Designing a minibinder against prefoldin subunit beta

The target was prefoldin subunit beta from an archaeon of the TACK group.

Target sequence: MSAGGEELPPSIRQQVARFQQLQQTLNAILVEKQRLEAELMEIRDALEELQKSSDDAVVYKAVGPVLVQTTKQKLVEELSERKELTETRLKLLEKQEQRTREQLDSLQKELRQALSSQGAG

Starting binder sequence: NKKSKKAKELLKEILELMDNIQKFIELLKEKSGNPEDKEFYKKMIEIVQEKFNEKFKELLKILN

Predicted structure:
Amino acid sequence: MSAGGEELPPSIRQQVARFQQLQQTLNAILVEKQRLEAELMEIRDALEELQKSSDDAVVYKAVGPVLVQTTKQKLVEELSERKELTETRLKLLEKQEQRTREQLDSLQKELRQALSSQGAG
Amino acid sequence: NKKSKKAKELLKEILELMDNIQKFIELLKEKSGNPEDKEFYKKMIEIVQEKFNEKFKELLKILN
């Protein structure tokens, strides 16, 4: 029930604030997705280059500021594990993004209906 | 009555900004294969969100 018919309901303040909060959440999700997508591209590129080397090639991995000698087999295994973990995290974020977008869409519809109610007078 | 009319105008503007934000996010996802498009839509989202925040501040002053 709107008060006076000419004024927006008090709940409008909370609904717009909630939209702002959800939008900030969505932005954070999208930034993290972009970071993970870049990491995944780097992992895929590294695995592709490793496949070109011989199985007994001497390879190095970066551990902070240093390079540590390892084997092709070990590095492929480590990168494959990171790839799978990164893909799993990305799928989770995609689900969170979808939920957040659905909540934003629902709030937008509610706000539009509230404005339409007030404007019909 | 003047405050009520201004609040409705601000809410209408906020709803348009919300629409624009969502449309730019869709375009960002669709065009992410081109780095120039990706950066363009990221920038547009930032600009529109800043405008949204400004309009929301104005609305809060009227509703408070």

All structures and changes in binding described here were computed, and none was measured.

The first variant combined Leu15Ile and Leu59Gln. On the binder's first helix, Leu15 had packed against the target's Leu111 and Arg112, while Leu59, on the second helix, had grazed target Ile12 and Val16. Predicted affinity fell steeply, and the starting design was kept. No reliable complex emerged, so there were no new contacts to inspect. Branching near the backbone at position 15, or a polar amide beside hydrophobic residues at 59, might have been responsible.

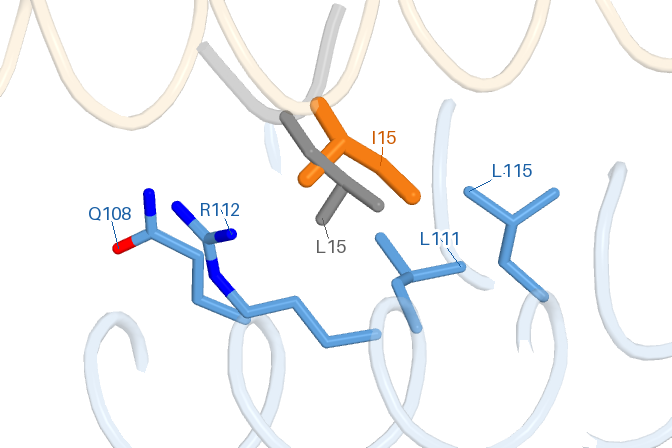
Leu15Ile near target Leu111 and Arg112, with the old side chain in gray, the new one in orange and target residues in blue. Dashes in these pictures mark polar contacts in a single prediction; the text counts only contacts that most of the models share.

Next came Lys12Gly with Asp19Glu. Binder Lys12 had rested on target Leu115, and Asp19 had formed a hydrogen bond with target Gln108 and a salt bridge with Arg112. The pair was predicted to be neutral for binding and was not adopted. Both new residues made only faint contact with those partners, suggesting that the original interactions contributed little overall.

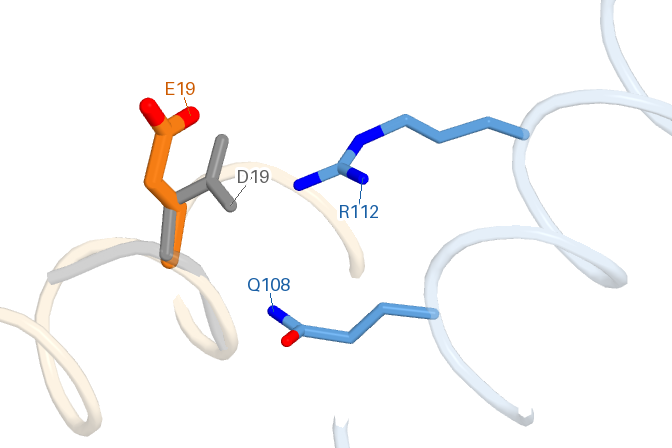
Asp19Glu beside target Gln108 and Arg112.

Lys29Arg altered a first-helix lysine that formed a salt bridge with target Glu97 but lay near the positive Arg101. Modelled binding after this mutation was essentially unchanged, and lysine stayed. Arginine kept the bridge and packed against target Leu30, but sat close to both Lys33 and Arg101 of the target. Repulsion may have offset the added packing.

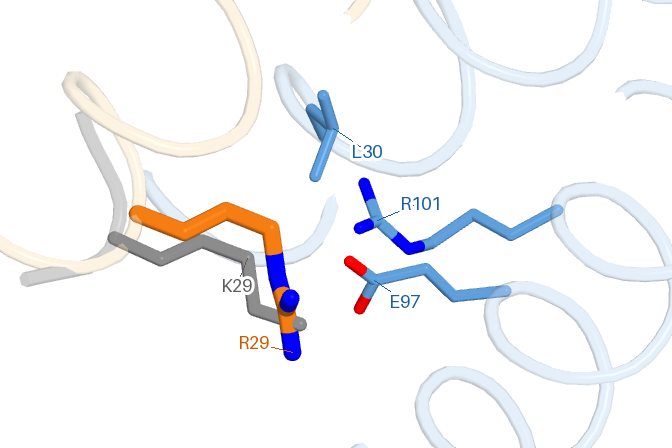
Lys29Arg with target Leu30, Glu97 and Arg101.

Leu60Asp changed a leucine near the end of the second helix that had leaned on target Arg13. Carrying it, the binder was expected to attach more firmly, and this became the best design so far. Aspartate still packed against Arg13 and added a salt bridge. Although contacts shifted elsewhere too, the likely explanation was that a carboxylate could complement the arginine's charge, which leucine could not.

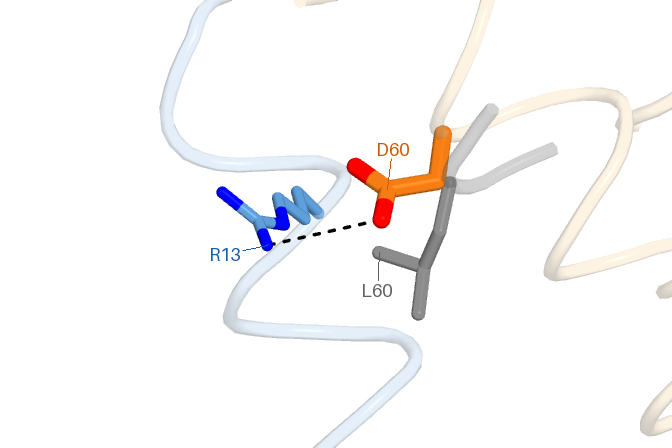
Leu60Asp beside target Arg13.

Leu15Asp was then paired with Lys38Thr. Binder Leu15 had lain against target Leu111 and Arg112, whereas Lys38, on the second helix, had only brushed target Gln34. The model estimated that binding was greatly diminished, and both mutations were discarded. The binder had no dependable placement on the target. Burying a charge against Leu111 was a plausible cause, even with an arginine nearby, though the threonine's share was unknown.

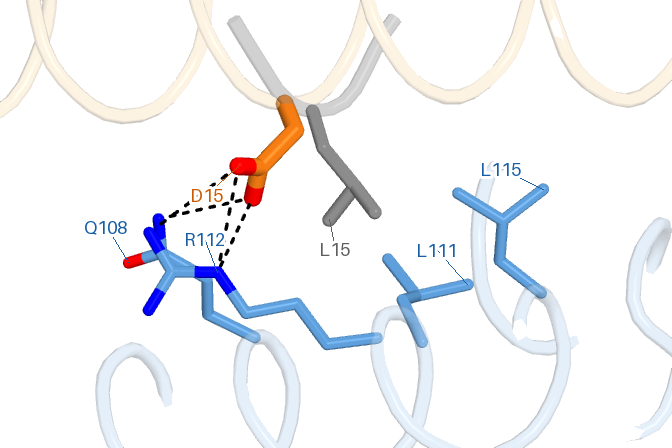
Leu15Asp among target Gln108, Leu111, Arg112 and Leu115.

Asn53Trp replaced a second-helix asparagine that had hydrogen-bonded to target Gln20. Engineered into the best design so far, it loosened predicted binding and was dropped. Tryptophan found no lasting contact with the target. A small amide suited to pairing with glutamine had apparently been traded for a large ring with nothing to pack against.

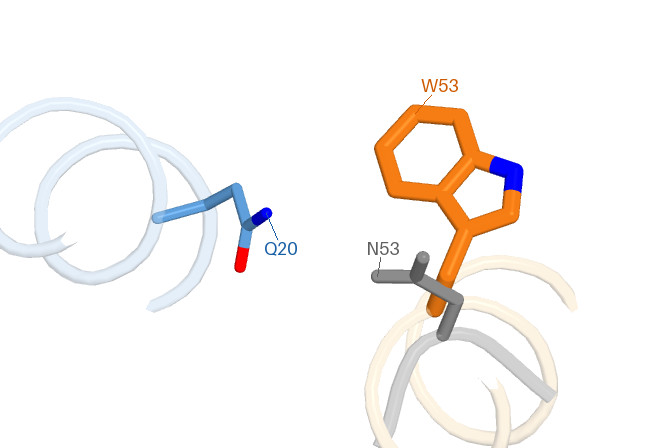
Asn53Trp near target Gln20.

Asp60His changed the binder aspartate that packed against target Arg13 and formed a salt bridge with it. Predicted affinity went down sharply, so aspartate was retained. Histidine still touched Arg13, but the bridge was gone. Leucine and histidine had now both fared worse than aspartate, which pointed to negative charge, rather than contact alone, as the useful property here.

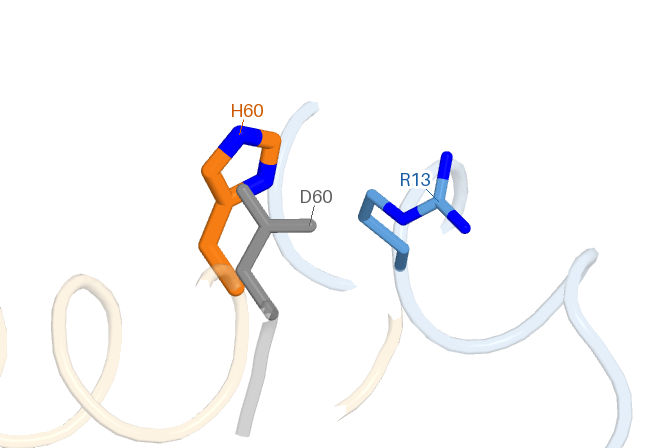
Asp60His beside target Arg13.

Leu59Tyr and Leu63Ile both lay toward the end of the second helix, where Leu59 had just reached target Ile12 and Leu63 had packed against Ile12 and Arg13. Together they were a major setback for computed binding and were rejected. The complex could not be modelled with confidence. The bulky tyrosine or the differently branched isoleucine may have fitted poorly, but their effects could not be separated.

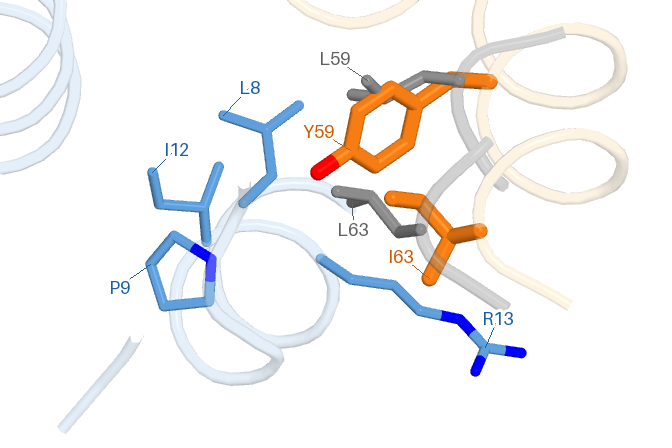
Leu63Ile and Leu59Tyr with target Leu8, Pro9, Ile12 and Arg13.

The next variant carried Ile25Phe and Ser32Phe. Ile25, on the first helix, had lightly touched target Gln23, Asn27, Leu30 and Arg101, and Ser32, in the binder's loop, had skimmed target Gln34. Predicted binding afterward was about the same, and neither mutation was kept. Phe25 packed against target Gln23, Leu26, Asn27 and Leu30, while Phe32 made no stable contact. There seemed to be room for a ring at 25, but the added packing brought the pair no net benefit.

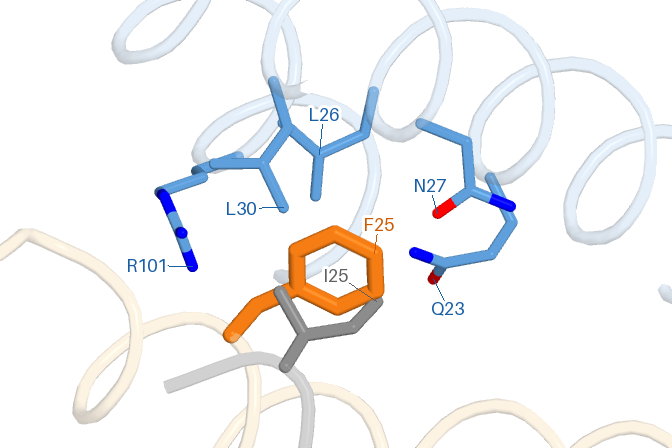
Ile25Phe with target Gln23, Leu26, Asn27, Leu30 and Arg101.

Leu11Val, Leu15Met and Leu28Ala altered the first helix together. Leu11 had nestled against target Leu8, Ile12 and Leu115, Leu15 had met Leu111 and Arg112, and Leu28 had no regular target partner. With them, the binder was expected to attach far less firmly, and all were set aside. No trustworthy complex was obtained. Shortening or reshaping these leucines probably disrupted hydrophobic packing. Every variant that replaced Leu15 had fared badly, though each also carried other mutations.

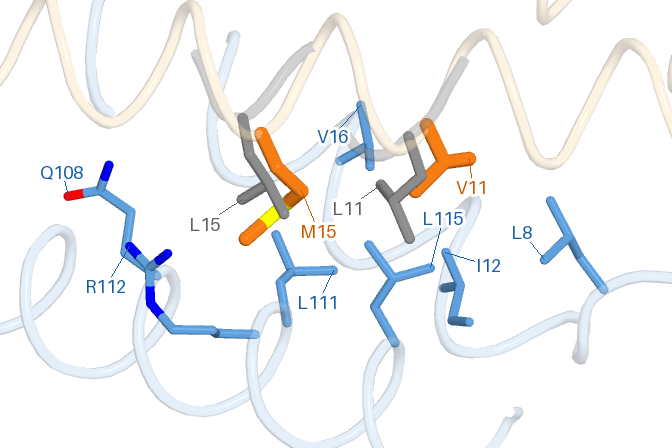
Leu11Val and Leu15Met with target Leu8, Ile12, Leu111, Arg112 and Leu115.

Ile25Leu was combined with Leu59Met. Both original binder residues had made only glancing contacts, Ile25 with target Gln23, Asn27, Leu30 and Arg101, and Leu59 with Ile12. The model estimated no real change in binding, so the best design so far stood. Leu25 remained in light contact, and Met59 packed against target Val16. Both positions appeared to tolerate a conservative hydrophobic swap.

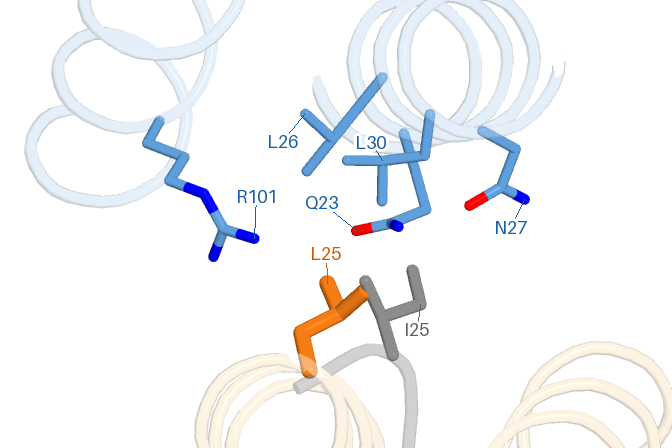
Ile25Leu with target Gln23, Leu26, Asn27, Leu30 and Arg101.

Ile25Leu was also tried with Lys8Arg. Early in the first helix, Lys8 had packed against target Leu8, Leu115 and Gln118, while Ile25 had its same faint contacts. Built into the best design so far, the pair tightened predicted binding and was carried forward. Arg8 kept the packing and added a hydrogen bond to the backbone of target Leu115, which binder Leu15 now also reached. Leu25 still touched only lightly. The arginine's extra hydrogen-bond donors offered a plausible explanation, although Lys8Arg was never tested alone.

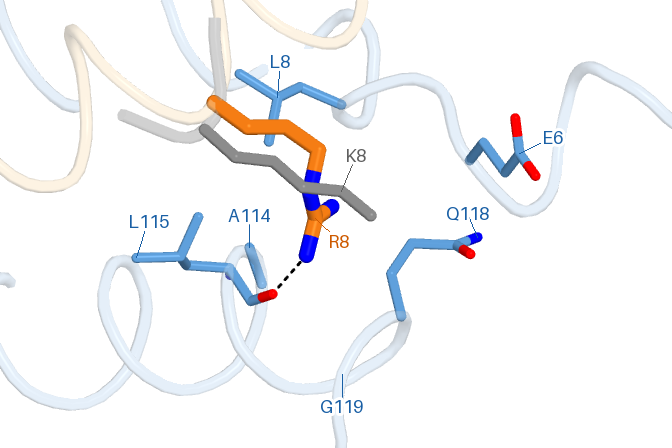
Lys8Arg with target Glu6, Leu8, Leu115 and Gln118.

Met18Ile, Glu46Ile and Glu54Val followed. Met18, on the first helix, had packed against target Phe19, Gln108 and Leu111, and neither second-helix glutamate had a consistent target contact. Predicted affinity went up, and all three joined the best design so far. Ile18 retained Phe19 and Gln108 but lost Leu111, while Ile46 and Val54 had no steady partners. Nearby, binder Leu25 gained packing against target Leu26 and a backbone hydrogen bond to Arg101, but other contacts disappeared. The contacts did not clearly explain the gain.

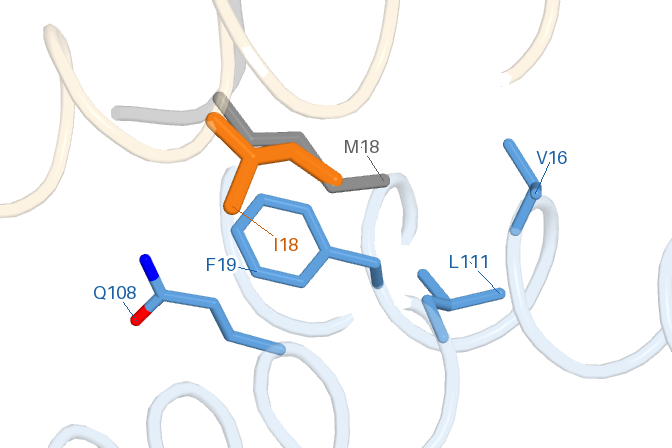
Met18Ile with target Val16, Phe19, Gln108 and Leu111.

Pro35Met and Lys42Val changed the early part of the second helix. Pro35 had made no sustained target contact, and Lys42 had hydrogen-bonded to target Gln34. Introduced together, they were an improvement for modelled binding and were both adopted. Met35 packed against target Glu37, Ala38 and Met41, and Val42 against Leu30 and Gln34. Extending nonpolar contact along the target helix probably outweighed the lost hydrogen bond, though neither mutation could be credited individually.

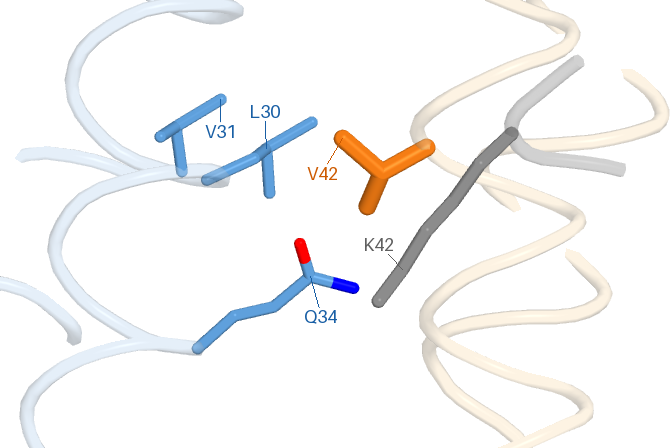
Lys42Val with target Leu30, Val31 and Gln34.

Leu63Met replaced the binder's penultimate residue, which had rested on target Arg13. Computed binding after the swap was effectively unchanged, and leucine remained. Methionine kept that contact and also reached target Ile12. At the end of a helix, the flexible side chain may have been too mobile for the extra contact to matter.

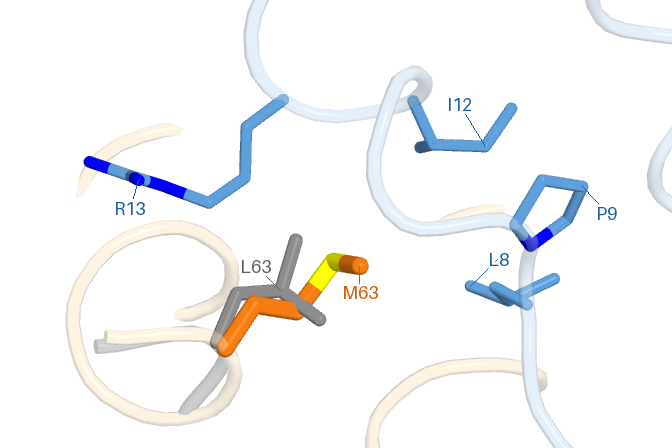
Leu63Met with target Leu8, Pro9, Ile12 and Arg13.

Glu26Arg and Lys29Asp reversed two charges on the first helix. Glu26 had grazed target Arg101, and Lys29 had packed against it despite their shared positive charge. Carrying both, the binder was expected to attach about as firmly, and they were not retained. Arg26 had no stable contact. Asp29 formed a salt bridge with Arg101 but approached the negative target Glu97, so one attraction may simply have come with a new repulsion.

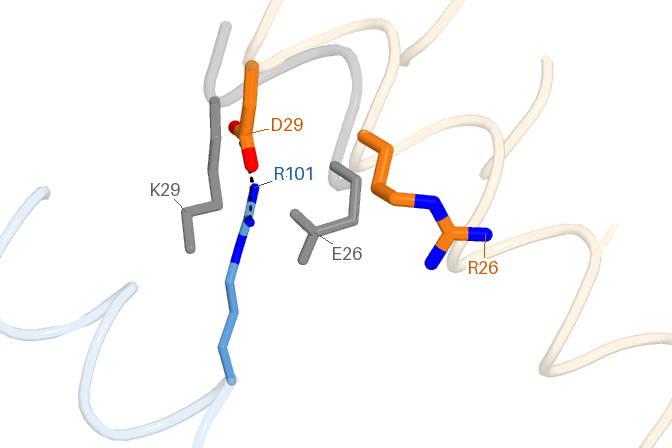
Lys29Asp and Glu26Arg near target Arg101.

Lys12Arg was paired with Asp19Asn. Binder Lys12 had lain against target Leu115, and Asp19 had its hydrogen bond to Gln108 and salt bridge to Arg112. The model estimated that binding hardly changed, and the original residues stayed. Binder Arg12 still packed against Leu115, while Asn19 only brushed the aspartate's partners. As with Asp19Glu, losing this bridge seemed to cost little, perhaps because water competed for these polar groups.

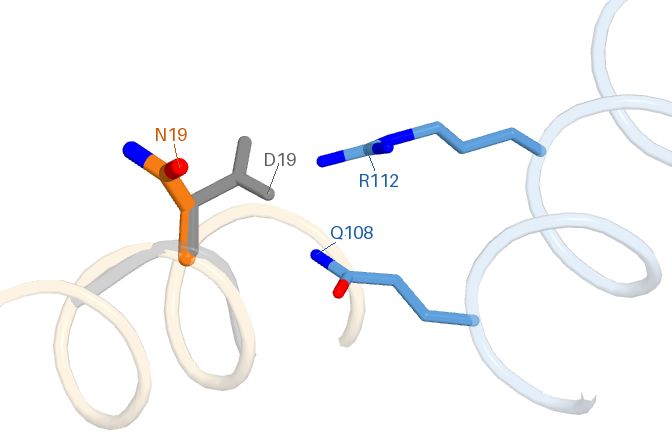
Asp19Asn beside target Gln108 and Arg112.

Ala7Gly and Lys29Asn shortened first-helix residues, of which Ala7 had lightly touched target Leu8 and Lys29 had lain against Arg101. Engineered into the best design so far, they preserved predicted binding at about the same level and were not taken up. Gly7 and Asn29 made only slight contact with those partners. Positive, negative and neutral residues at 29 had all appeared in variants with little effect, suggesting no strong charge preference there.

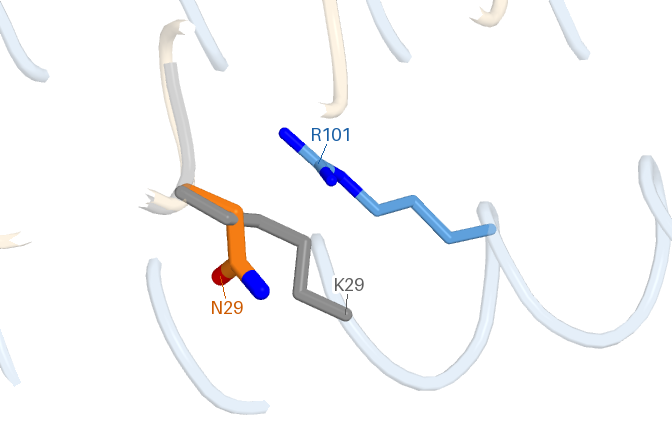
Lys29Asn near target Arg101.

The best design overall carried Lys8Arg, Met18Ile, Ile25Leu, Pro35Met, Lys42Val, Glu46Ile, Glu54Val and Leu60Asp. It was predicted to bind far better than the starting design, with a confidently modelled interface.

Final binder sequence: NKKSKKARELLKEILELIDNIQKFLELLKEKSGNMEDKEFYVKMIIIVQEKFNVKFKELDKILN

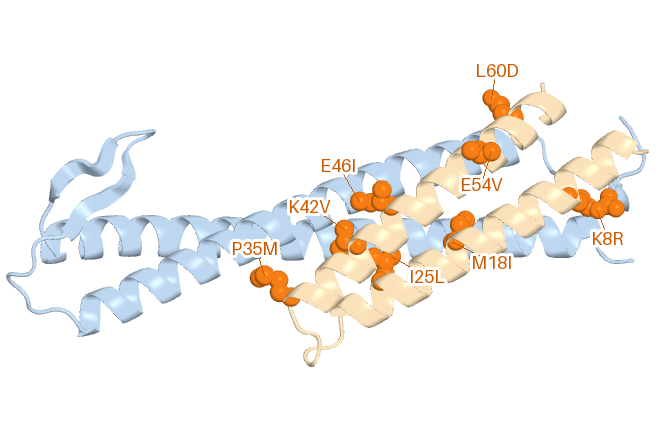
The whole final complex, with the target in pale blue, the binder in pale orange and side chains that differ from the start as orange spheres.

For this target, the predictions favored a long, mostly hydrophobic binding face with a few well-placed polar groups. Binder Leu11 and Leu15 covered the patch formed by target Leu8, Ile12, Leu111 and Leu115, and Ile18 met Phe19. Binder Phe52 and Phe56 packed around target Val16 and Gln20, though they were never varied. Farther along, the favored design placed nonpolar residues at 25, 35 and 42, against target Leu26, Met41 and Leu30 respectively. The clearest polar preferences were aspartate at 60, facing target Arg13, and asparagine at 53, facing Gln20. Arginine at 8, able to hydrogen-bond to the target backbone, was favored with less certainty. Binder positions 12, 19, 26 and 29 appeared tolerant.

The predictions argued against histidine or leucine at 60 and tryptophan at 53. They also advised caution in replacing Leu11 or Leu15, or putting glutamine or tyrosine at 59, although that evidence came only from combined mutations. An added contact or salt bridge did not always improve predicted binding, especially where the target presented opposite charges side by side.